Scientist: A glutamate sits among hydrophobic residues at this site on a DUF4224 domain-containing protein from Devosiaceae, and a 77-residue minibinder is modelled across it.

The target sequence is: MEDLRQLAVRKLAEIEAADTLENERRLTEMLAGRGMQMSRGRRKGAARYTVKLADGSQIVGVTLAEVEVLLSRKGKTAP

The starting binder is: SEEEVQKIALVKKIVKEERDDFSEKQQRESTKLAQQLSDQIDRGKLDEKEVRSLIERIAEVLKDVPDVHQRIKNLLN

This is the structural model for those sequences.
């Protein structure tokens, strides 16, 4: 039986796999198309990003997986 | 739904990775609430209203932790 634990394992793996240079480039382009900017922050270990929204406000310290969620709320899920 | 499971996974990861910035009370309370999210997964049933409520409570516990509070609030919206 497919259960929520299996789905949770898959989602965690997707979250961790999102930290690639290819995905960073893709999400930067998608954000730019929406008038937003992403820059890489200084952090040991996992990369963290700042997203400057179109209204000038900022979201600081996010991961690429969190950026994916941001983009999905404002429209279609990012590929 | 996959979206709810994704939100749970993200919140748990944030709480785990950023806890060095929390007070001892915030660490205890956020860990306790994150465990309740895990308990829903382990039982095989998600109550969307309860999941949302637990995440809101985590954000409130961490409202004085800059960046982390906003990151969690963003997942609710």
């Amino acid at each position: 039986m497919e259960d929520l634990r299996q789905l949770a394992v898959r989602k965690l793996a997707e979250i961790e796999a999102a930290d690639t240079l290819e995905n960073e480039r893709r999400l930067t382009e998608m954000l730019a198309g929406r008038g937003m900017q992403m820059s890489r922050g200084r952090r040991k270990g996992a990369a963290r990003y700042t997203v400057k929204l179109a209204d000038g406000s900022q979201i600081v310290g996010v991961t690429l997986a969190e950026v994916e969620v941001l983009l999905s709320r404002k429209g279609k899920t990012a590929p | 739904s996959e979206e709810e499971v994704q939100k749970i996974a993200l919140v748990k990861k944030i709480v785990k990775e950023e806890r060095d910035d929390f007070s001892e009370k915030q660490q205890r309370e956020s860990t306790k609430l994150a465990q309740q999210l895990s308990d829903q997964i382990d039982r095989g049933k998600l109550d969307e209203k309860e999941v949302r409520s637990l995440i809101e409570r985590i954000a409130e516990v961490l409202k004085d932790v800059p960046d982390v509070h906003q990151r969690i609030k963003n997942l609710l919206n």

How do they meet?

Colleague: Binder helix 1 runs along target Leu7, Lys11 and Ile15, helix 2 meets target Leu4 and Arg5, and helix 4 reaches that glutamate, Glu66, and a nearby strand. All structures and binding changes here are computed, not measured. Each variant mutates the baseline, the best binder so far.

Scientist: Does Leu46Trp make this a weaker binder?

Colleague: Yes, it is predicted to be weaker. This binder loop position rests against target Leu4 with either side chain, so the large ring adds bulk without finding another partner.

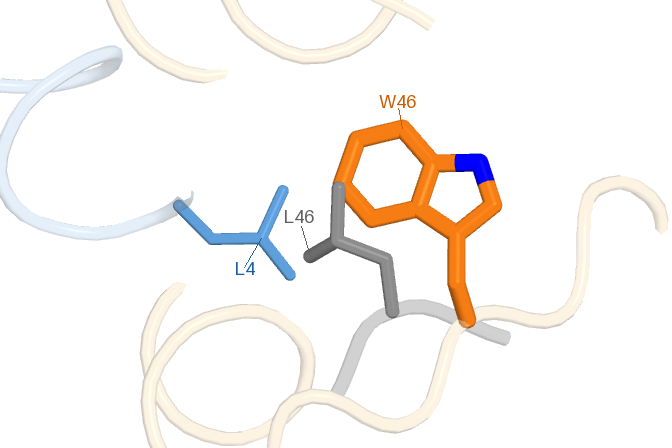
Leu46Trp beside target Leu4, with the old side chain gray, the new one orange and the target blue. Each close-up shows one of several predicted models, with close polar atoms joined by dashes; the text follows the consensus of the predictions, so the two can differ.

Scientist: Is Leu10Trp a favourable change?

Colleague: No, it is predicted to be very unfavourable. In helix 1, binder Leu10 touches target Ile15, while tryptophan also reaches target Ala65, Glu66 and Val69. Elsewhere the binder gains contacts, although its Val5 leaves target Lys11. These contacts do not explain the large loss.

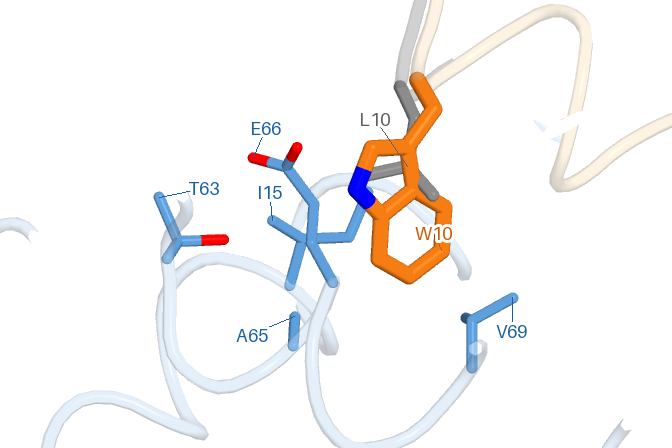
Leu10Trp with target Ile15, Ala65, Glu66 and Val69.

Scientist: Does Arg71Leu make the binder stickier?

Colleague: No, far less sticky in the prediction. Binder Arg71, in helix 4, forms a salt bridge with target Glu66, hydrogen-bonds to the backbone of target Gly61 and lies against Gly61 and Val62, despite the target's positive Arg48 nearby. Leucine can make neither polar interaction, which may be why the variant has no reliable placement.

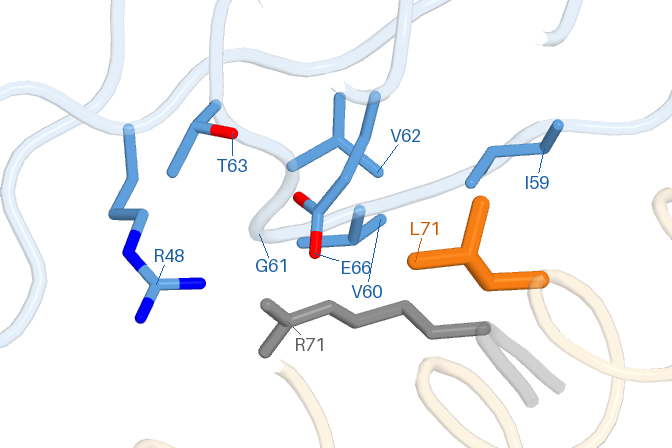
Arg71Leu with target Arg48, Gly61, Val62 and Glu66.

Scientist: Are Lys13Arg, Glu17Pro, Lys45Leu and Asp67Asn neutral together?

Colleague: No, they are predicted to be highly detrimental. In the baseline, binder Lys13 and Glu17 pair with target Glu16 and Arg48, while binder loop residues Lys45 and Asp67 graze target Leu4 and touch target Val60, respectively. The new contacts are uncertain. Proline removes a charge and could distort helix 1, but its effect is not isolated.

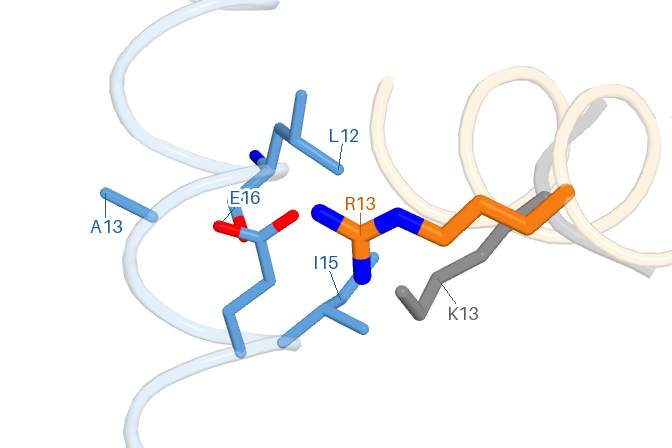
Lys13Arg, overlaid on the baseline pose, with target Leu12, Ile15 and Glu16.

Scientist: Do Gln6Trp, Gly44Met, Asp67Thr and Asn74Asp compromise binding?

Colleague: Yes, predicted binding suffers badly. Originally, binder Gln6 lies against target Lys11, Gly44 brushes target Leu4, Asp67 meets target Val60, and Asn74 has a backbone hydrogen bond to target Arg73. The variant cannot be positioned with confidence, so the cause stays open.

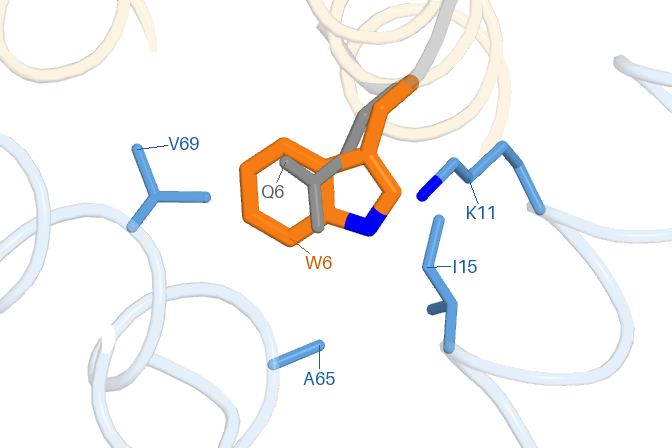
Gln6Trp, overlaid on the baseline pose, with target Lys11 and Ile15.

Scientist: Does Leu75Ile weaken the binder?

Colleague: No, it is predicted to bind more strongly, and Ile75 joins the baseline. In helix 4, leucine's packing against target Val69 gives way to a backbone hydrogen bond to target Arg73. Isoleucine branches closer to the main chain, so it may adjust how the end of the helix sits.

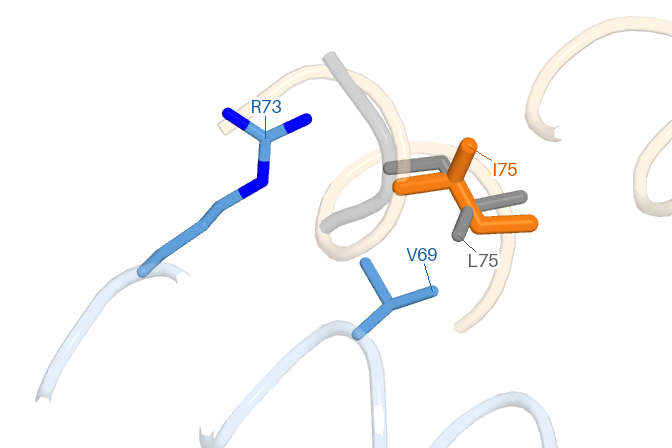
Leu75Ile with target Val69 and Arg73.

Scientist: Is the combination of Lys7Asp, Leu10Trp, Arg71Val and Asn77Tyr favourable?

Colleague: No, the prediction is strongly unfavourable, with no dependable arrangement. Binder Lys7 has no steady partner to lose, while the terminal Asn77 has a backbone hydrogen bond to target Arg73. Likelier culprits are Trp10, already harmful alone, and Val71, which cannot pair with target Glu66.

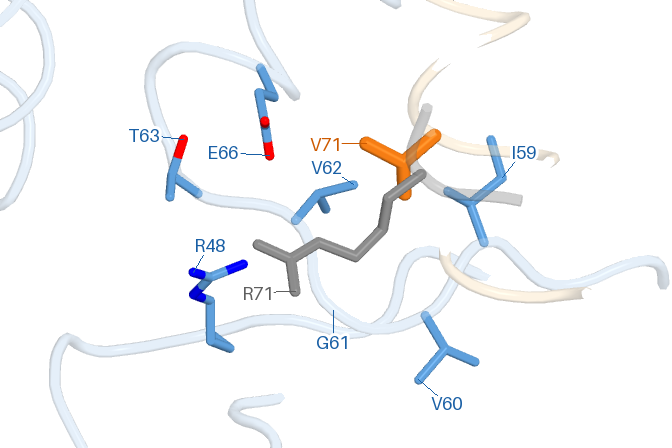
Arg71Val with target Gly61, Val62 and Glu66.

Scientist: Do Lys7Tyr, Lys13Tyr, Ile41Tyr and Asn77Asp make it stickier?

Colleague: No, it is expected to be much less sticky. Binder position 13 loses the charge that pairs with target Glu16, and a bulky ring replaces binder Ile41, which fits against target Leu4 and Arg5. Either could matter, but the modelled complex is too uncertain to tell.

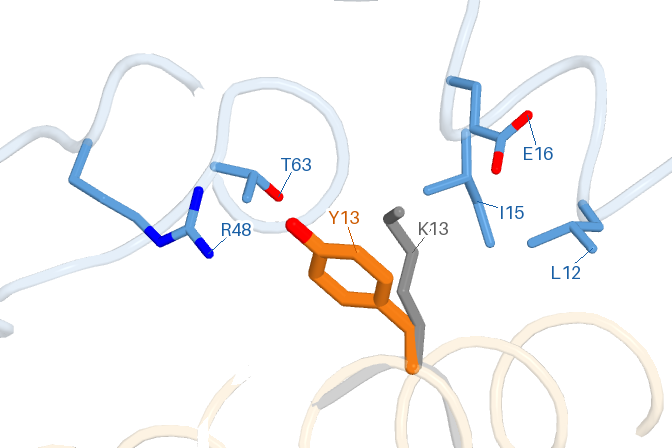
Lys13Tyr, overlaid on the baseline pose, with target Leu12, Ile15 and Glu16.

Scientist: Is Leu10Arg neutral for binding?

Colleague: No, it is computed to be severely detrimental. Leucine offers target Ile15 a nonpolar partner, whereas arginine yields no trustworthy pose. Placing a charge against that hydrophobic surface is probably costly.

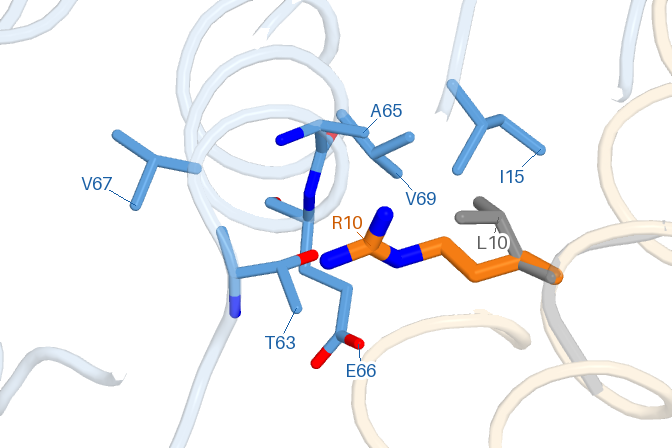
Leu10Arg, overlaid on the baseline pose, with target Ile15, Ala65, Glu66 and Val69.

Scientist: Do Ile14Leu, Arg71Tyr, Asn74Leu and Asn77Arg compromise binding?

Colleague: Yes, the predicted loss is large. In the baseline, binder Ile14 and Arg71 both meet target Glu66, Asn74 now lies against target Ile59 and Leu70, and Asn77 bonds to target Arg73. The replacements' contacts are unresolved, though losing arginine's salt bridge is a plausible contributor.

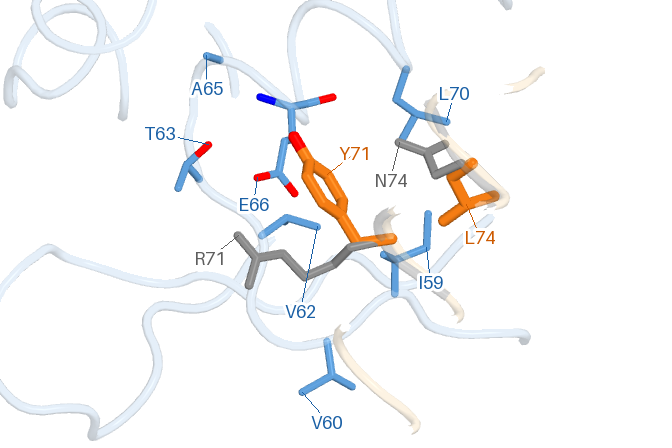
Arg71Tyr and Asn74Leu, overlaid on the baseline pose, with target Ile59, Glu66 and Leu70.

Scientist: Do Ala9Pro, Ile41Leu, Asp67Asn and Arg71Lys give a weaker binder?

Colleague: Yes, a far weaker one by prediction, with no clear docking position. Binder Ala9 skims target Lys11, Leu12 and Ile15, and proline there could disrupt helix 1. Lysine keeps arginine's charge but lacks its flat, branched hydrogen-bonding group. With the partners of target Leu4 and Val60 also changing, lysine cannot be judged separately.

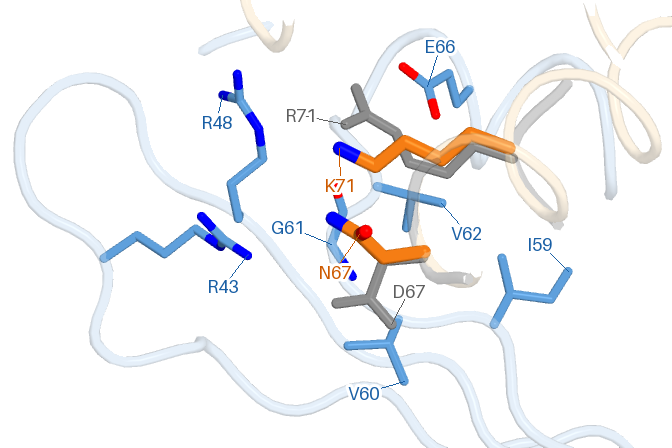
Arg71Lys and Asp67Asn, overlaid on the baseline pose, with target Val60, Gly61 and Glu66.

Scientist: Is Glu18Asp favourable?

Colleague: It is predicted to be neutral and is not carried forward. Both acids at this helix 1 position pair with target Arg48, and binder Asp21 gains a salt bridge to target Lys44. This basic patch seems to tolerate a shorter acid.

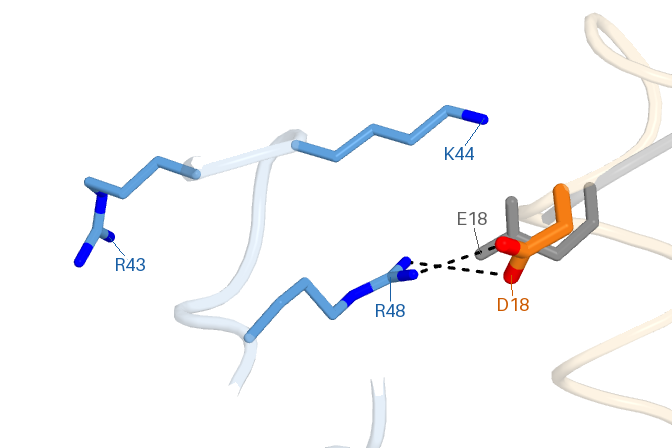
Glu18Asp with target Arg43, Lys44 and Arg48.

Scientist: Does Lys13Phe make the binder stickier?

Colleague: No, it is modelled as about equally sticky, so lysine stays. Phenylalanine gives up the salt bridge to target Glu16, keeps contact with target Ile15 and adds target Leu12. Target Lys11 also trades binder Val5 for Ala9. The extra hydrophobic packing may offset the lost charge pair.

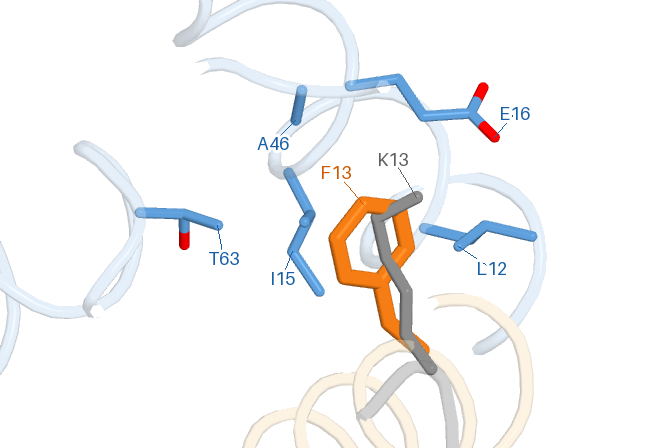
Lys13Phe with target Leu12, Ile15 and Glu16.

Scientist: Are Leu10Phe, Ile14Lys, Asn74Tyr and Asn77Tyr neutral as a set?

Colleague: No, they are predicted to be very detrimental. The original residues touch target Ile15, Glu66, Ile59, Leu70 and Arg73, but the variant finds no convincing fit. Three added rings and a new charge may be too much to accommodate, with no single mutation clearly responsible.

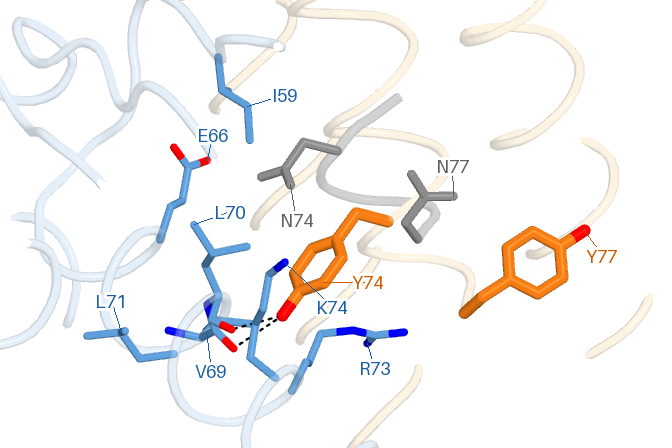
Asn74Tyr and Asn77Tyr with target Ile59, Leu70 and Arg73.

Scientist: Do Ala9Val, Leu10Phe, Phe22Met and His69Arg compromise binding?

Colleague: No, predicted binding improves, and all four enter the baseline. Binder Val9 turns alanine's glancing contact into packing against target Ala8, Lys11, Leu12 and Ile15. Binder Phe10 keeps target Ile15 and adds Ala65, Glu66 and Val69. Binder positions 22 and 69 have no steady target contact before or after. Among the salt bridges, binder Asp21 gains one to target Arg43, while binder Lys13 and Asp42 lose theirs to target Glu16 and Arg5.

Fuller hydrophobic packing is a reasonable explanation, but no mutation earns the credit alone. Tryptophan at binder position 10 reaches the same residues and fares badly, and Phe10 also appears in the preceding variant.

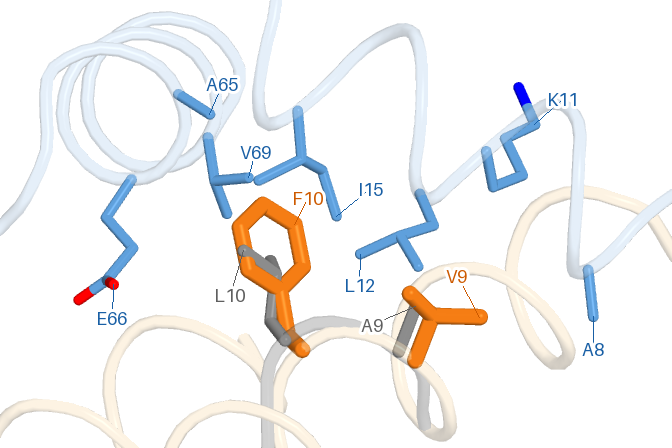
Leu10Phe and Ala9Val with target Ala8, Lys11, Leu12, Ile15, Ala65, Glu66 and Val69.

Scientist: Does Gly44Lys weaken binding?

Colleague: No, predicted binding is essentially unchanged, and glycine stays. Either loop residue only grazes target Leu4. The salt bridges to target Glu16 and Arg5 return, without an evident net benefit.

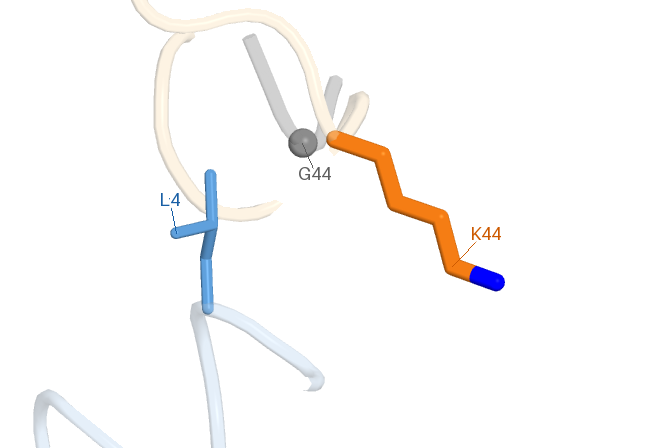
Gly44Lys beside target Leu4.

Scientist: Are Glu2Lys, Glu3Arg, Gln70Glu and Asn74Glu favourable together?

Colleague: No, they are predicted to be unfavourable. Binder position 2 keeps target Leu7 but loses salt bridges to target Arg10 and Lys11, which a lysine may repel. Binder position 3 has no steady partner either way. Binder Glu70 loses glutamine's packing against target Ile59 and its hydrogen bond to the target's Val60 backbone. Binder Glu74 gains a salt bridge and a backbone hydrogen bond to target Arg73 but leaves target Leu70 and the Glu66 backbone. The losses apparently outweigh the gains.

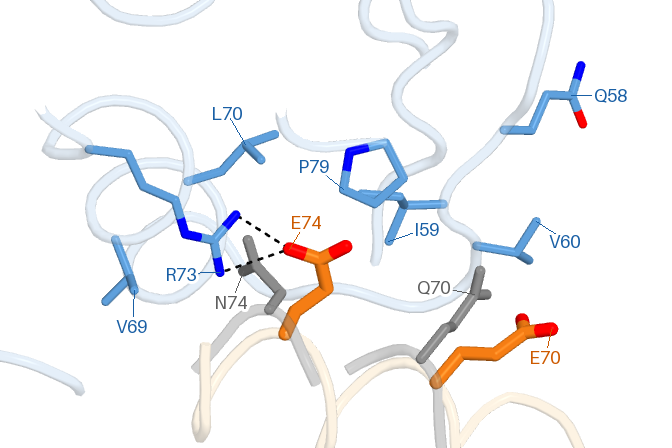
Asn74Glu and Gln70Glu with target Ile59, Val60, Leu70 and Arg73.

Scientist: Do Glu17Asp, Asp20Val, Asp67Asn and Arg71Gln make it stickier?

Colleague: No, far less sticky in the prediction, and the binder shifts. Its Gln71 retains only packing against target Gly61, and its Asp17 trades target Lys44 and Arg48 for Gly45 and Ala46. Binder Val20 loses a faint contact with target Lys44, and binder Asn67 leaves target Val60. Packing by binder Val9, Phe10 and Lys13 also thins, suggesting that the polar contacts help hold helix 1 in place.

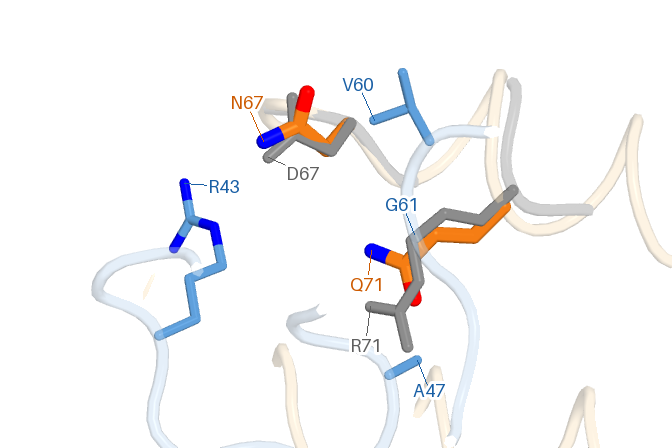
Arg71Gln and Asp67Asn with target Arg43, Val60 and Gly61, the baseline overlaid on the new pose.

Scientist: Are Ile41Val, Asp42Ser, Arg71Met and Ile75Val neutral?

Colleague: No, they are predicted to be highly detrimental. Binder positions 41 and 42 keep their contacts, while Val75 loses a light touch on target Val69. Binder Met71 lies against target Arg43 and Gly61 without arginine's salt bridge or hydrogen bond. The binder shifts and sheds the same helix 1 packing, despite new polar contacts elsewhere. Losing Arg71 is again a likely contributor.

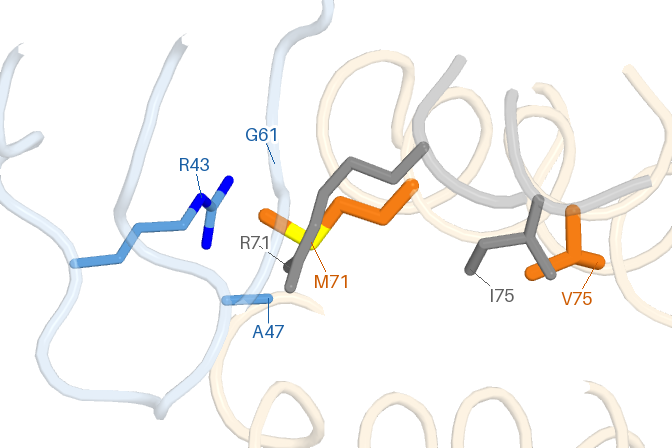
Arg71Met and Ile75Val with target Arg43, Ala47 and Gly61, the baseline overlaid on the new pose.

Scientist: Which design comes out best?

Colleague: The one carrying Ala9Val, Leu10Phe, Phe22Met, His69Arg and Leu75Ile. It is predicted to bind better than the start, with a confidently modelled interface.

Its sequence is: SEEEVQKIVFVKKIVKEERDDMSEKQQRESTKLAQQLSDQIDRGKLDEKEVRSLIERIAEVLKDVPDVRQRIKNILN

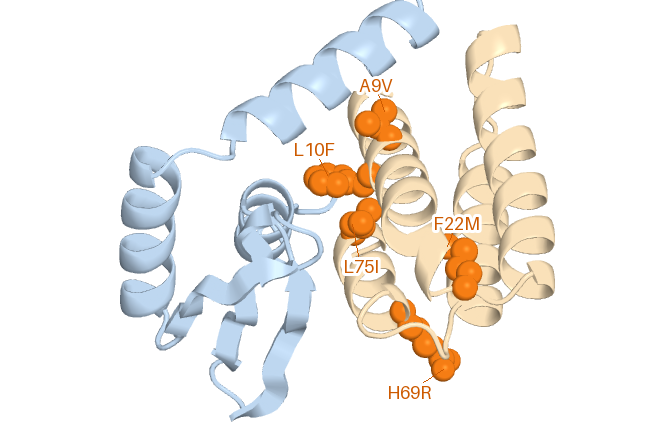
The final complex, with the target pale blue, the binder pale orange and the side chains that differ from the start as orange spheres.

Scientist: What does this target want from a binder?

Colleague: The predictions favour arginine at binder position 71, linking target Glu66 and the Gly61 backbone. Every variant replacing it fares far worse, although only leucine is tested alone. Nearby, they favour isoleucine at 75 and retain neutral amides at 70 and 74, which hydrogen-bond to the target backbone.

Around target Ile15, they favour binder Val9 and Phe10, as part of a combined change, with lysine or phenylalanine tolerated at 13. Binder Ile41 and Leu46 give target Leu4 aliphatic cover. Acids suit the basic patches: binder Glu2 faces target Arg10 and Lys11, and binder Glu17, Glu18 and Asp21 face target Arg43, Lys44 and Arg48.

The predictions argue against tryptophan or arginine at binder position 10 and tryptophan at 46. Less directly, they discourage prolines in helix 1 and charge reversal at position 2. Touching more of the target does not by itself improve predicted binding.